The target is a RiboL-PSP-HEPN domain-containing protein from Actinomycetes.

Target sequence: MTSRGRAEVARRKQRLTSLFKTIDGADLSGELISHYSRYLCILTSGFVEQSVKELVTEYCRKRSSEPIQRYVGSQLKKLRNIDSEKLKQLIESFSVEWWREISEKYPDQLESIGSIATVRNNVSHGGDTGITMSTMLQYFNDACILMDKLSEVFDPE

Starting nanobody, numbered sequentially along the chain: QVQLVESGGGLVQAGGSLRLSCGASGTTFGVFIMGWYRQASGKQRELVASIGLMGTTKYADSVKGRFTISRDNAKNTVYLQMNSLKPEDTAVYYCKAILYRGGKRYDYWGQGTQVTVSS

Co-folded model of the target and the binder:
Amino acid sequence: MTSRGRAEVARRKQRLTSLFKTIDGADLSGELISHYSRYLCILTSGFVEQSVKELVTEYCRKRSSEPIQRYVGSQLKKLRNIDSEKLKQLIESFSVEWWREISEKYPDQLESIGSIATVRNNVSHGGDTGITMSTMLQYFNDACILMDKLSEVFDPE
Amino acid sequence: QVQLVESGGGLVQAGGSLRLSCGASGTTFGVFIMGWYRQASGKQRELVASIGLMGTTKYADSVKGRFTISRDNAKNTVYLQMNSLKPEDTAVYYCKAILYRGGKRYDYWGQGTQVTVSS
């Protein structure tokens, strides 16, 4: 039986993977692929944000009282458009050792999280980015790797 | 510049098999959508199979279940395994690469390799 946090991350990952596959290899104009790549970046940012929140919520649900869970929930509501610095602050608030391991072993994945957040900000303010489909796939793969690691940390088994 | 070189074509009896290869030089292979097209004498060039960046494959209805496209990005090579060949499969087979960059699409073609399927 998969725990609630892991199950939710897996469900969101599967949904987003399916969207990437839908346009993978499609015979589309460069303009349409560019539009879809920006859209997929927004969705990937949301995937990271929601996955982190679900994993932390599940961690606290299993290990703390209801008043603490409510407090943590209120802090998670303030967390938007997660980049590597916001993730650092969150993880270090639980354990400096956890962040040290993640930052030492997953530097490329953390860089991609930052890049996703930057691109999302540009798109949300009406900016036109030059992001390619291959770059977006790289960012999504890195996000998946990092969320799988966070699943091990916050929702073991 | 991208250069695509096909190999593996030839003469084969109906029911036989061939494996086509397409090697790419002068670039990083993994950023291209790859495909195989064919053109029979007097007919239009048609898509046979394609493979995307995530390995998503598409096939023409006429070859589904008989042909398999695959890629090896480390070797800069795309393959077309053709089984249960029919005389109707006789054509020149072309490798194609599609690159999306800067909101534009770039198509690159190989020179083609002849496949002839005899009765």

Every structure and binding outcome here is a computer prediction, and none has been measured in the lab.

The first mutant combines I33A, S50F, T56D and R105M, and the verdict is a severely impaired predicted binder. In the parent, the design being edited, T56 hydrogen-bonds to target D24 and R105 forms a salt bridge with target D27. The mutant has no reliable docking position. Putting an acid beside D24 and removing the charge that pairs with D27 are plausible causes, though neither is tested alone.

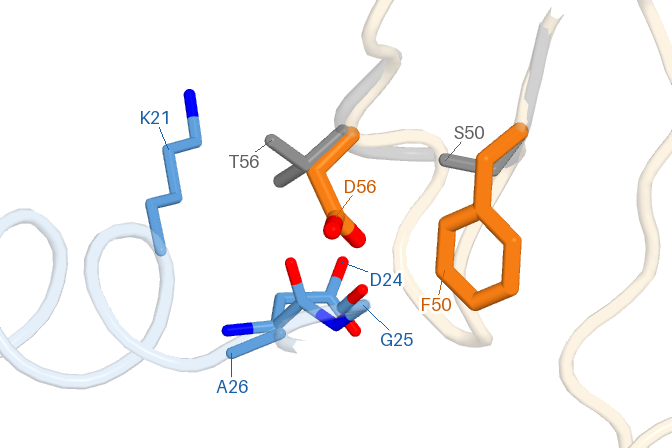
T56D and S50F overlaid on the parent's pose near target D24 and G25, with old side chains gray, new ones orange and target residues blue. Here and below, any dashes link polar atoms that lie close in one sampled model; the text follows the consensus of the predictions, so the two can differ.

In silico, R101I lowers affinity sharply relative to the parent. Binder R101, in CDR3, only grazes target T132, yet with isoleucine there the complex becomes uncertain. The contacts don't explain so large a loss.

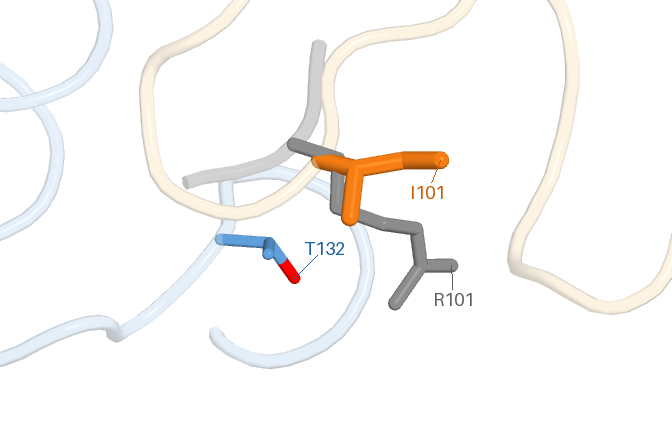
R101I overlaid on the parent's pose beside target T132.

With L53I, M54Q, Y100L and R101Y, the parent is predicted to remain by far the better binder. Its M54, in CDR2, lies against target F20, K21, D24 and L137, while its Y100 rests on the target's L28–I33 stretch and hydrogen-bonds to the L28 backbone. Glutamine is more polar than methionine and leucine lacks tyrosine's hydroxyl, so both patches may suffer. No clear binding mode emerges.

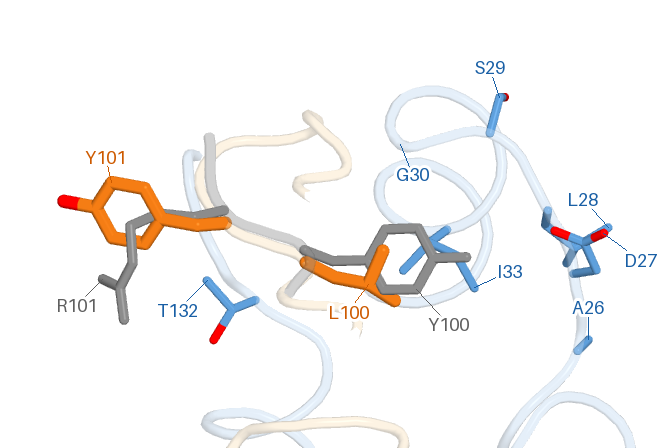
Y100L and R101Y overlaid on the parent's pose near target L28, G30, I33 and T132.

The predicted effect of I33V, G52P and R101K on affinity is strongly detrimental, and the mutant cannot be placed reliably. Binder I33 originally leans on target G25, and binder G52 skims D24 and G25. Two substitutions are conservative, but proline restricts the backbone and could distort the neighboring CDR2 contacts.

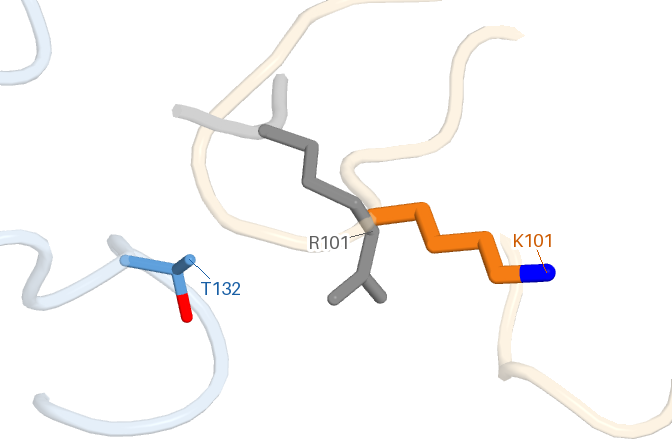
R101K overlaid on the parent's pose beside target T132.

For L53N, computed affinity is diminished versus the parent. Binder L53 sits against target M133, S134 and L137, and its backbone hydrogen-bonds to D24. Asparagine is similar in size but polar, and the docking becomes doubtful, suggesting that this largely greasy patch prefers a hydrophobic partner.

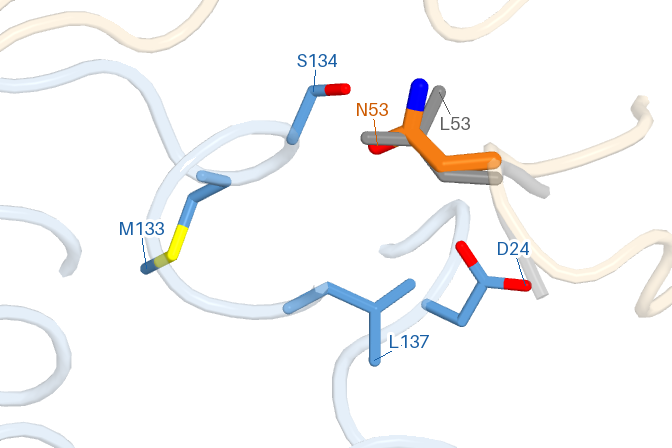
L53N with target D24, M133, S134 and L137.

Relative to the parent, G52Y seems to disfavor complex formation in the model. A large ring replaces a glycine that hardly reaches target D24 and G25, and no dependable pose results. The surrounding interface, as it stands, may not accommodate it.

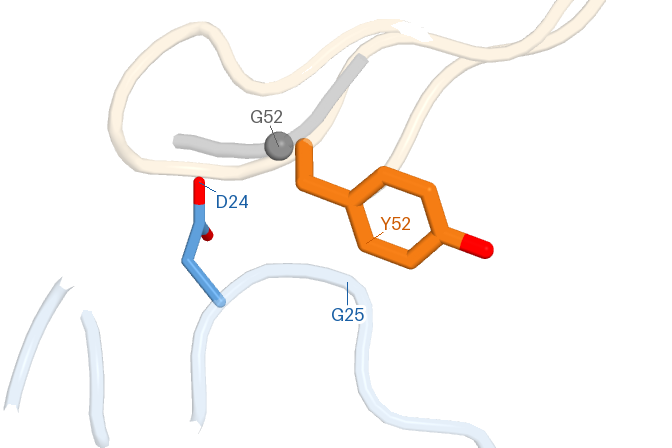
G52Y beside target D24 and G25.

Next come L53A, R101F and G103F, and the verdict is an impaired predicted binder with uncertain placement. Alanine removes most of the side chain that meets target L137. Binder G103 has a backbone-to-backbone hydrogen bond with target E31, but the share of each substitution in the loss is unknown.

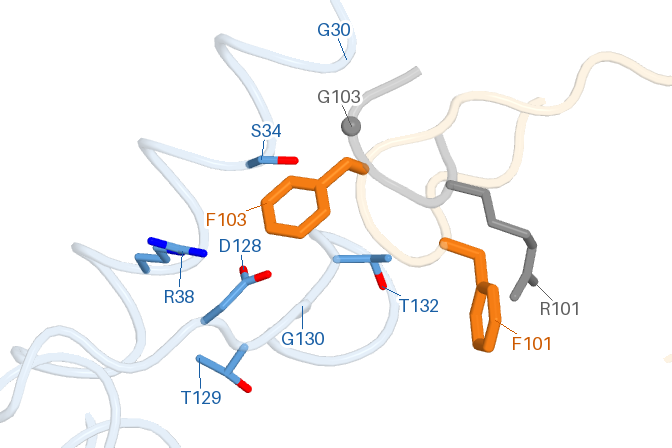
G103F and R101F near target S34, R38, D128 and T132.

With L53Q, M54L, T56Y and R105Y, affinity in silico falls far below the parent's. The mutant alters three CDR2 residues that hydrogen-bond to target D24 and removes the charge facing target D27. Disturbing both sites may be why no convincing complex forms.

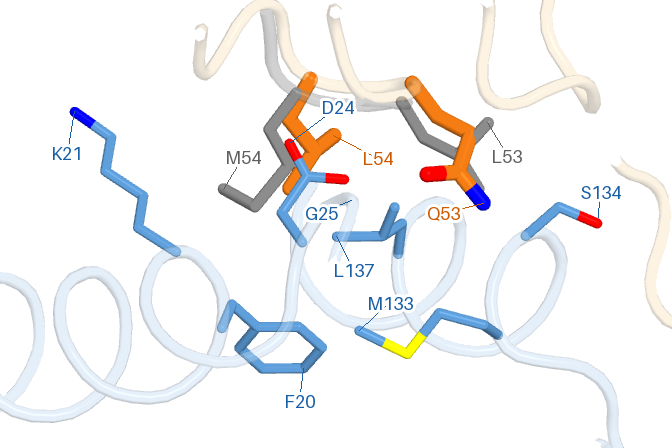
M54L and L53Q overlaid on the parent's pose near target F20, D24 and L137.

If I33E, R101H and K104H go in, the parent is expected to be the better binder. Binder K104 only brushes target G30, so it has little contact to lose. The mutant's position is unresolved, perhaps because it gains an acid and loses two positive charges opposite a surface bearing D24, D27 and E31.

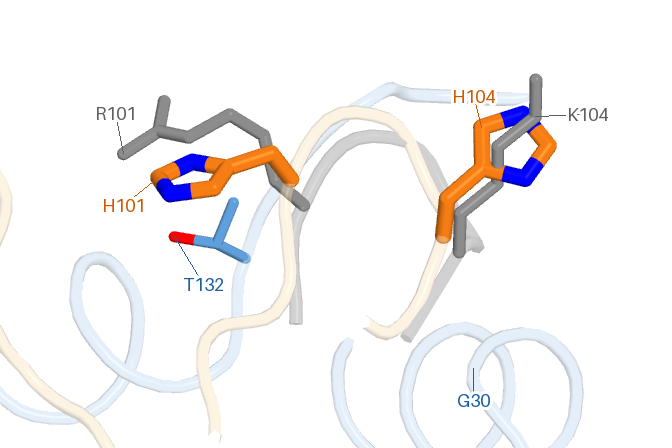
R101H and K104H overlaid on the parent's pose near target G30 and T132.

The modelled effect of M54L, T56Y, R101L and G103R is detrimental, again without a trustworthy pose. Branched leucine may fit target F20 and L137 less well than flexible methionine, and tyrosine may be too long to reproduce threonine's hydrogen bond to target D24.

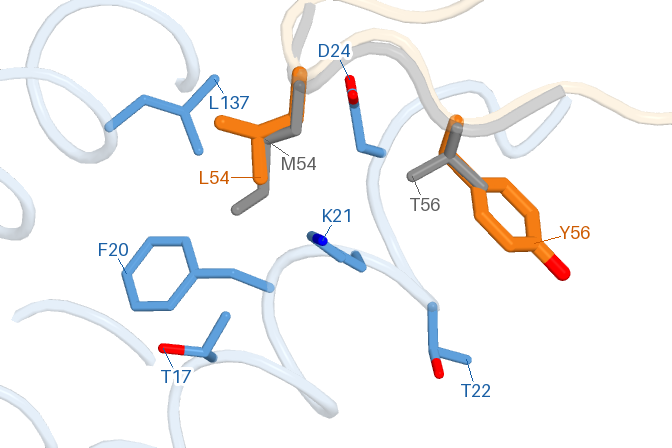
M54L and T56Y near target F20, K21, D24 and L137.

For V31Q, G52E and M54H, predicted affinity is greatly diminished and the binding mode is unclear. Binder V31, in CDR1, originally touches target S134. Likelier trouble comes from placing glutamate next to target D24 and polar histidine against F20 and L137.

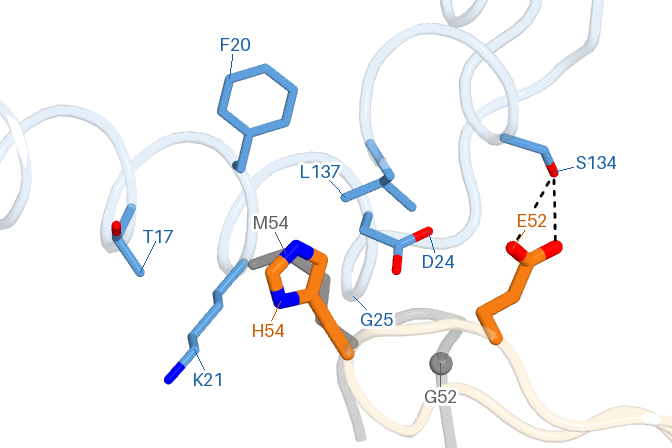
M54H and G52E near target F20, D24, G25 and L137.

Relative to the parent, G52Y, R101S and G103R together seem to strongly favor the modelled complex. Y52 now lies against target D24, G25 and D27 and hydrogen-bonds to D27, which also gains a salt bridge from binder K58. R103 keeps the backbone bond to target E31 and adds salt bridges to E31 and D128, although it sits near the target's positive R38. S101 makes no lasting contact, and binder T56 loses some of its hold on D24.

G52Y was unfavorable alone, and G103R appeared in an unfavorable combination, so the gain apparently depends on context. All three substitutions carry forward into the new parent.

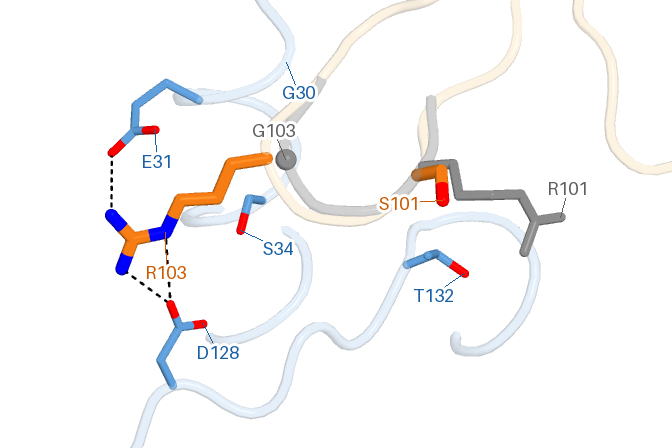
G103R and R101S near target E31, S34, D128 and T132.

For Y52N, K58S and K104N, the verdict is a severely impaired predicted binder that no longer docks convincingly. It gives up the Y52 ring and the K58 charge, both of which engage target D27. K58 also hydrogen-bonds to the target's G25 backbone, which serine may be too short to reach.

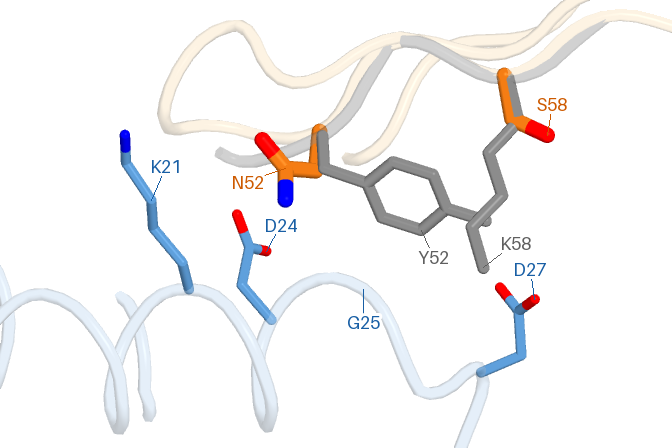
Y52N and K58S overlaid on the parent's pose near target D24, G25 and D27.

In silico, I33K causes a steep decline in affinity from the parent. Binder I33 now makes only glancing contact with target D24, and lysine leaves the pose unsettled. A positive charge might seem suited to target D24 and D27, and the contacts don't account for the result.

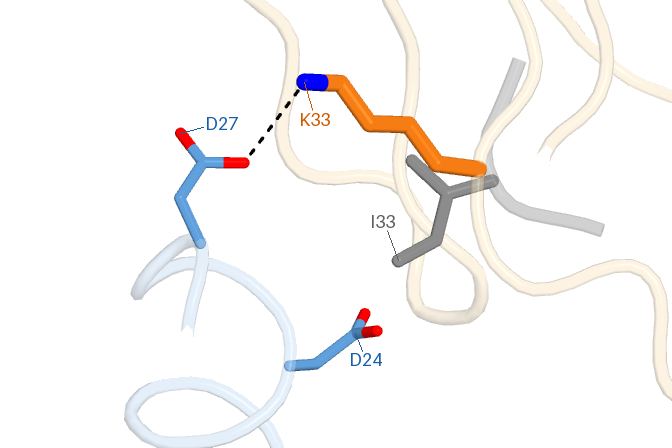
I33K near target D24 and D27.

With I33K, Y52G, K58N and R103W, the parent is predicted to be outperformed. K33 hydrogen-bonds to the backbone of target A26, and N58 keeps the bond to the G25 backbone. The D27 contacts from binder positions 52 and 58 disappear and L53 loses packing, but T56 regains its hold on target D24. W103 retains the backbone bond to target E31 and trades salt bridges for broad packing against E31, S34, H35, R38 and D128, ending the like-charge encounter with R38.

Since I33K was harmful alone, removing the nearby tyrosine or lysine may be what allows it here. No single substitution can be credited, and the whole mutant becomes the parent.

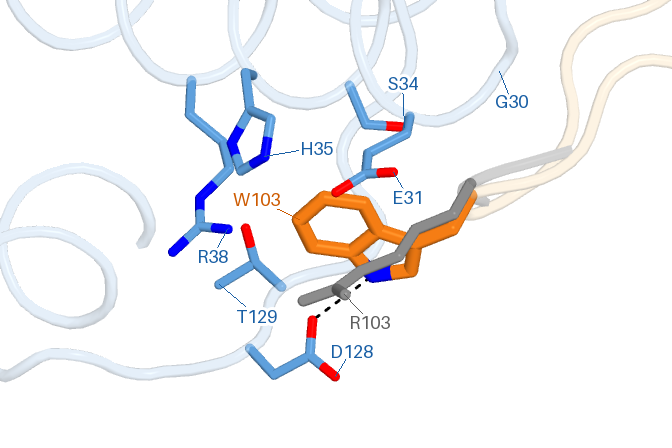
R103W among target E31, S34, H35, R38 and D128.

The expected effect of K33L, N58R, W103Y and R105N on affinity is strongly detrimental. L33 touches target G25 but loses the A26 hydrogen bond. Y103 meets target S34, D128 and T129 while losing E31, H35 and R38. N105 gives up both the salt bridge to target D27 and a bond to the L28 backbone. R58 bonds to the target backbone at D24 and G25, and binder F32 gains packing, but these additions apparently cannot offset the losses.

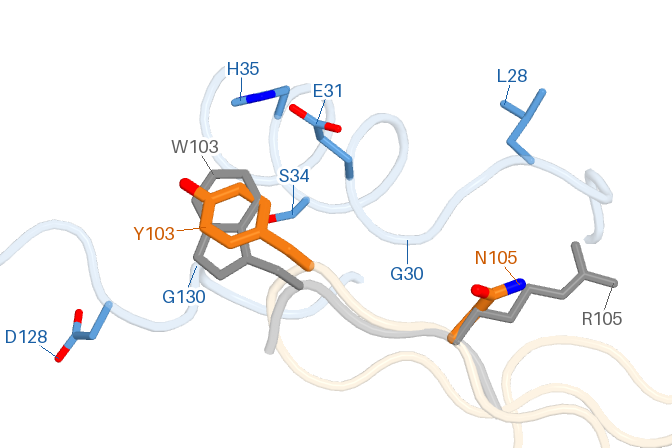
W103Y and R105N near target L28, E31, S34, H35 and D128.

For G102P, computed affinity is improved over the parent. Binder G102 had a backbone hydrogen bond to target S34, whereas proline nestles against target G130 and T132. Neighboring W103 now bonds to S34 and to the D128 backbone, and binder L53 recovers contact with target L137. Proline may stiffen CDR3 in a shape that suits this surface, and it is kept.

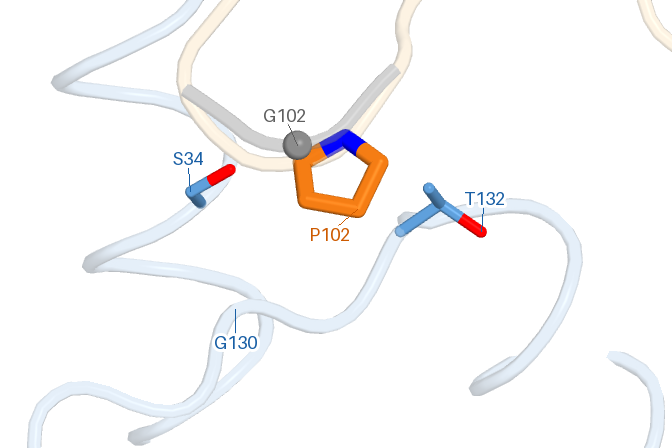
G102P with target S34, G130 and T132.

The best design overall carries I33K, K58N, R101S, G102P and G103W relative to the start. It has a confidently modelled interface and is predicted to bind far better than the starting nanobody.

Final sequence: QVQLVESGGGLVQAGGSLRLSCGASGTTFGVFKMGWYRQASGKQRELVASIGLMGTTNYADSVKGRFTISRDNAKNTVYLQMNSLKPEDTAVYYCKAILYSPWKRYDYWGQGTQVTVSS

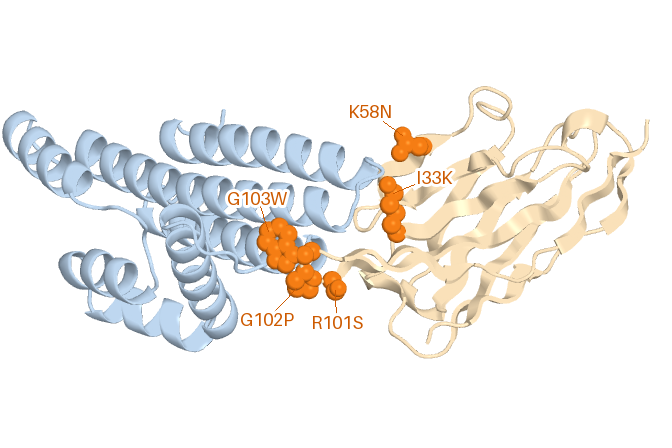
The final complex, with the target pale blue, the binder pale orange and side chains that differ from the start as orange spheres.

Against this target, the predictions favor hydrophobic side chains at binder positions 53 and 54, with leucine and methionine covering target L137 and F20, and a small hydrogen-bonding threonine at 56 facing target D24. Binder K33, N58 and Y100 supply hydrogen bonds to the target backbone at A26, G25 and L28, and a positive R105 pairs with target D27. In CDR3, they favor proline at 102 against target G130 and T132, followed by a broad tryptophan at 103 across target E31, S34, H35 and R38. Only the proline's benefit is shown in isolation.

The predictions disfavor a polar residue at binder position 53 and, less certainly, acids near target D24, replacing binder M54 or removing the charge at 105. Tyrosine at 52 and lysine at 33 are each favored only alongside other substitutions, so they are best judged together with the rest of the interface.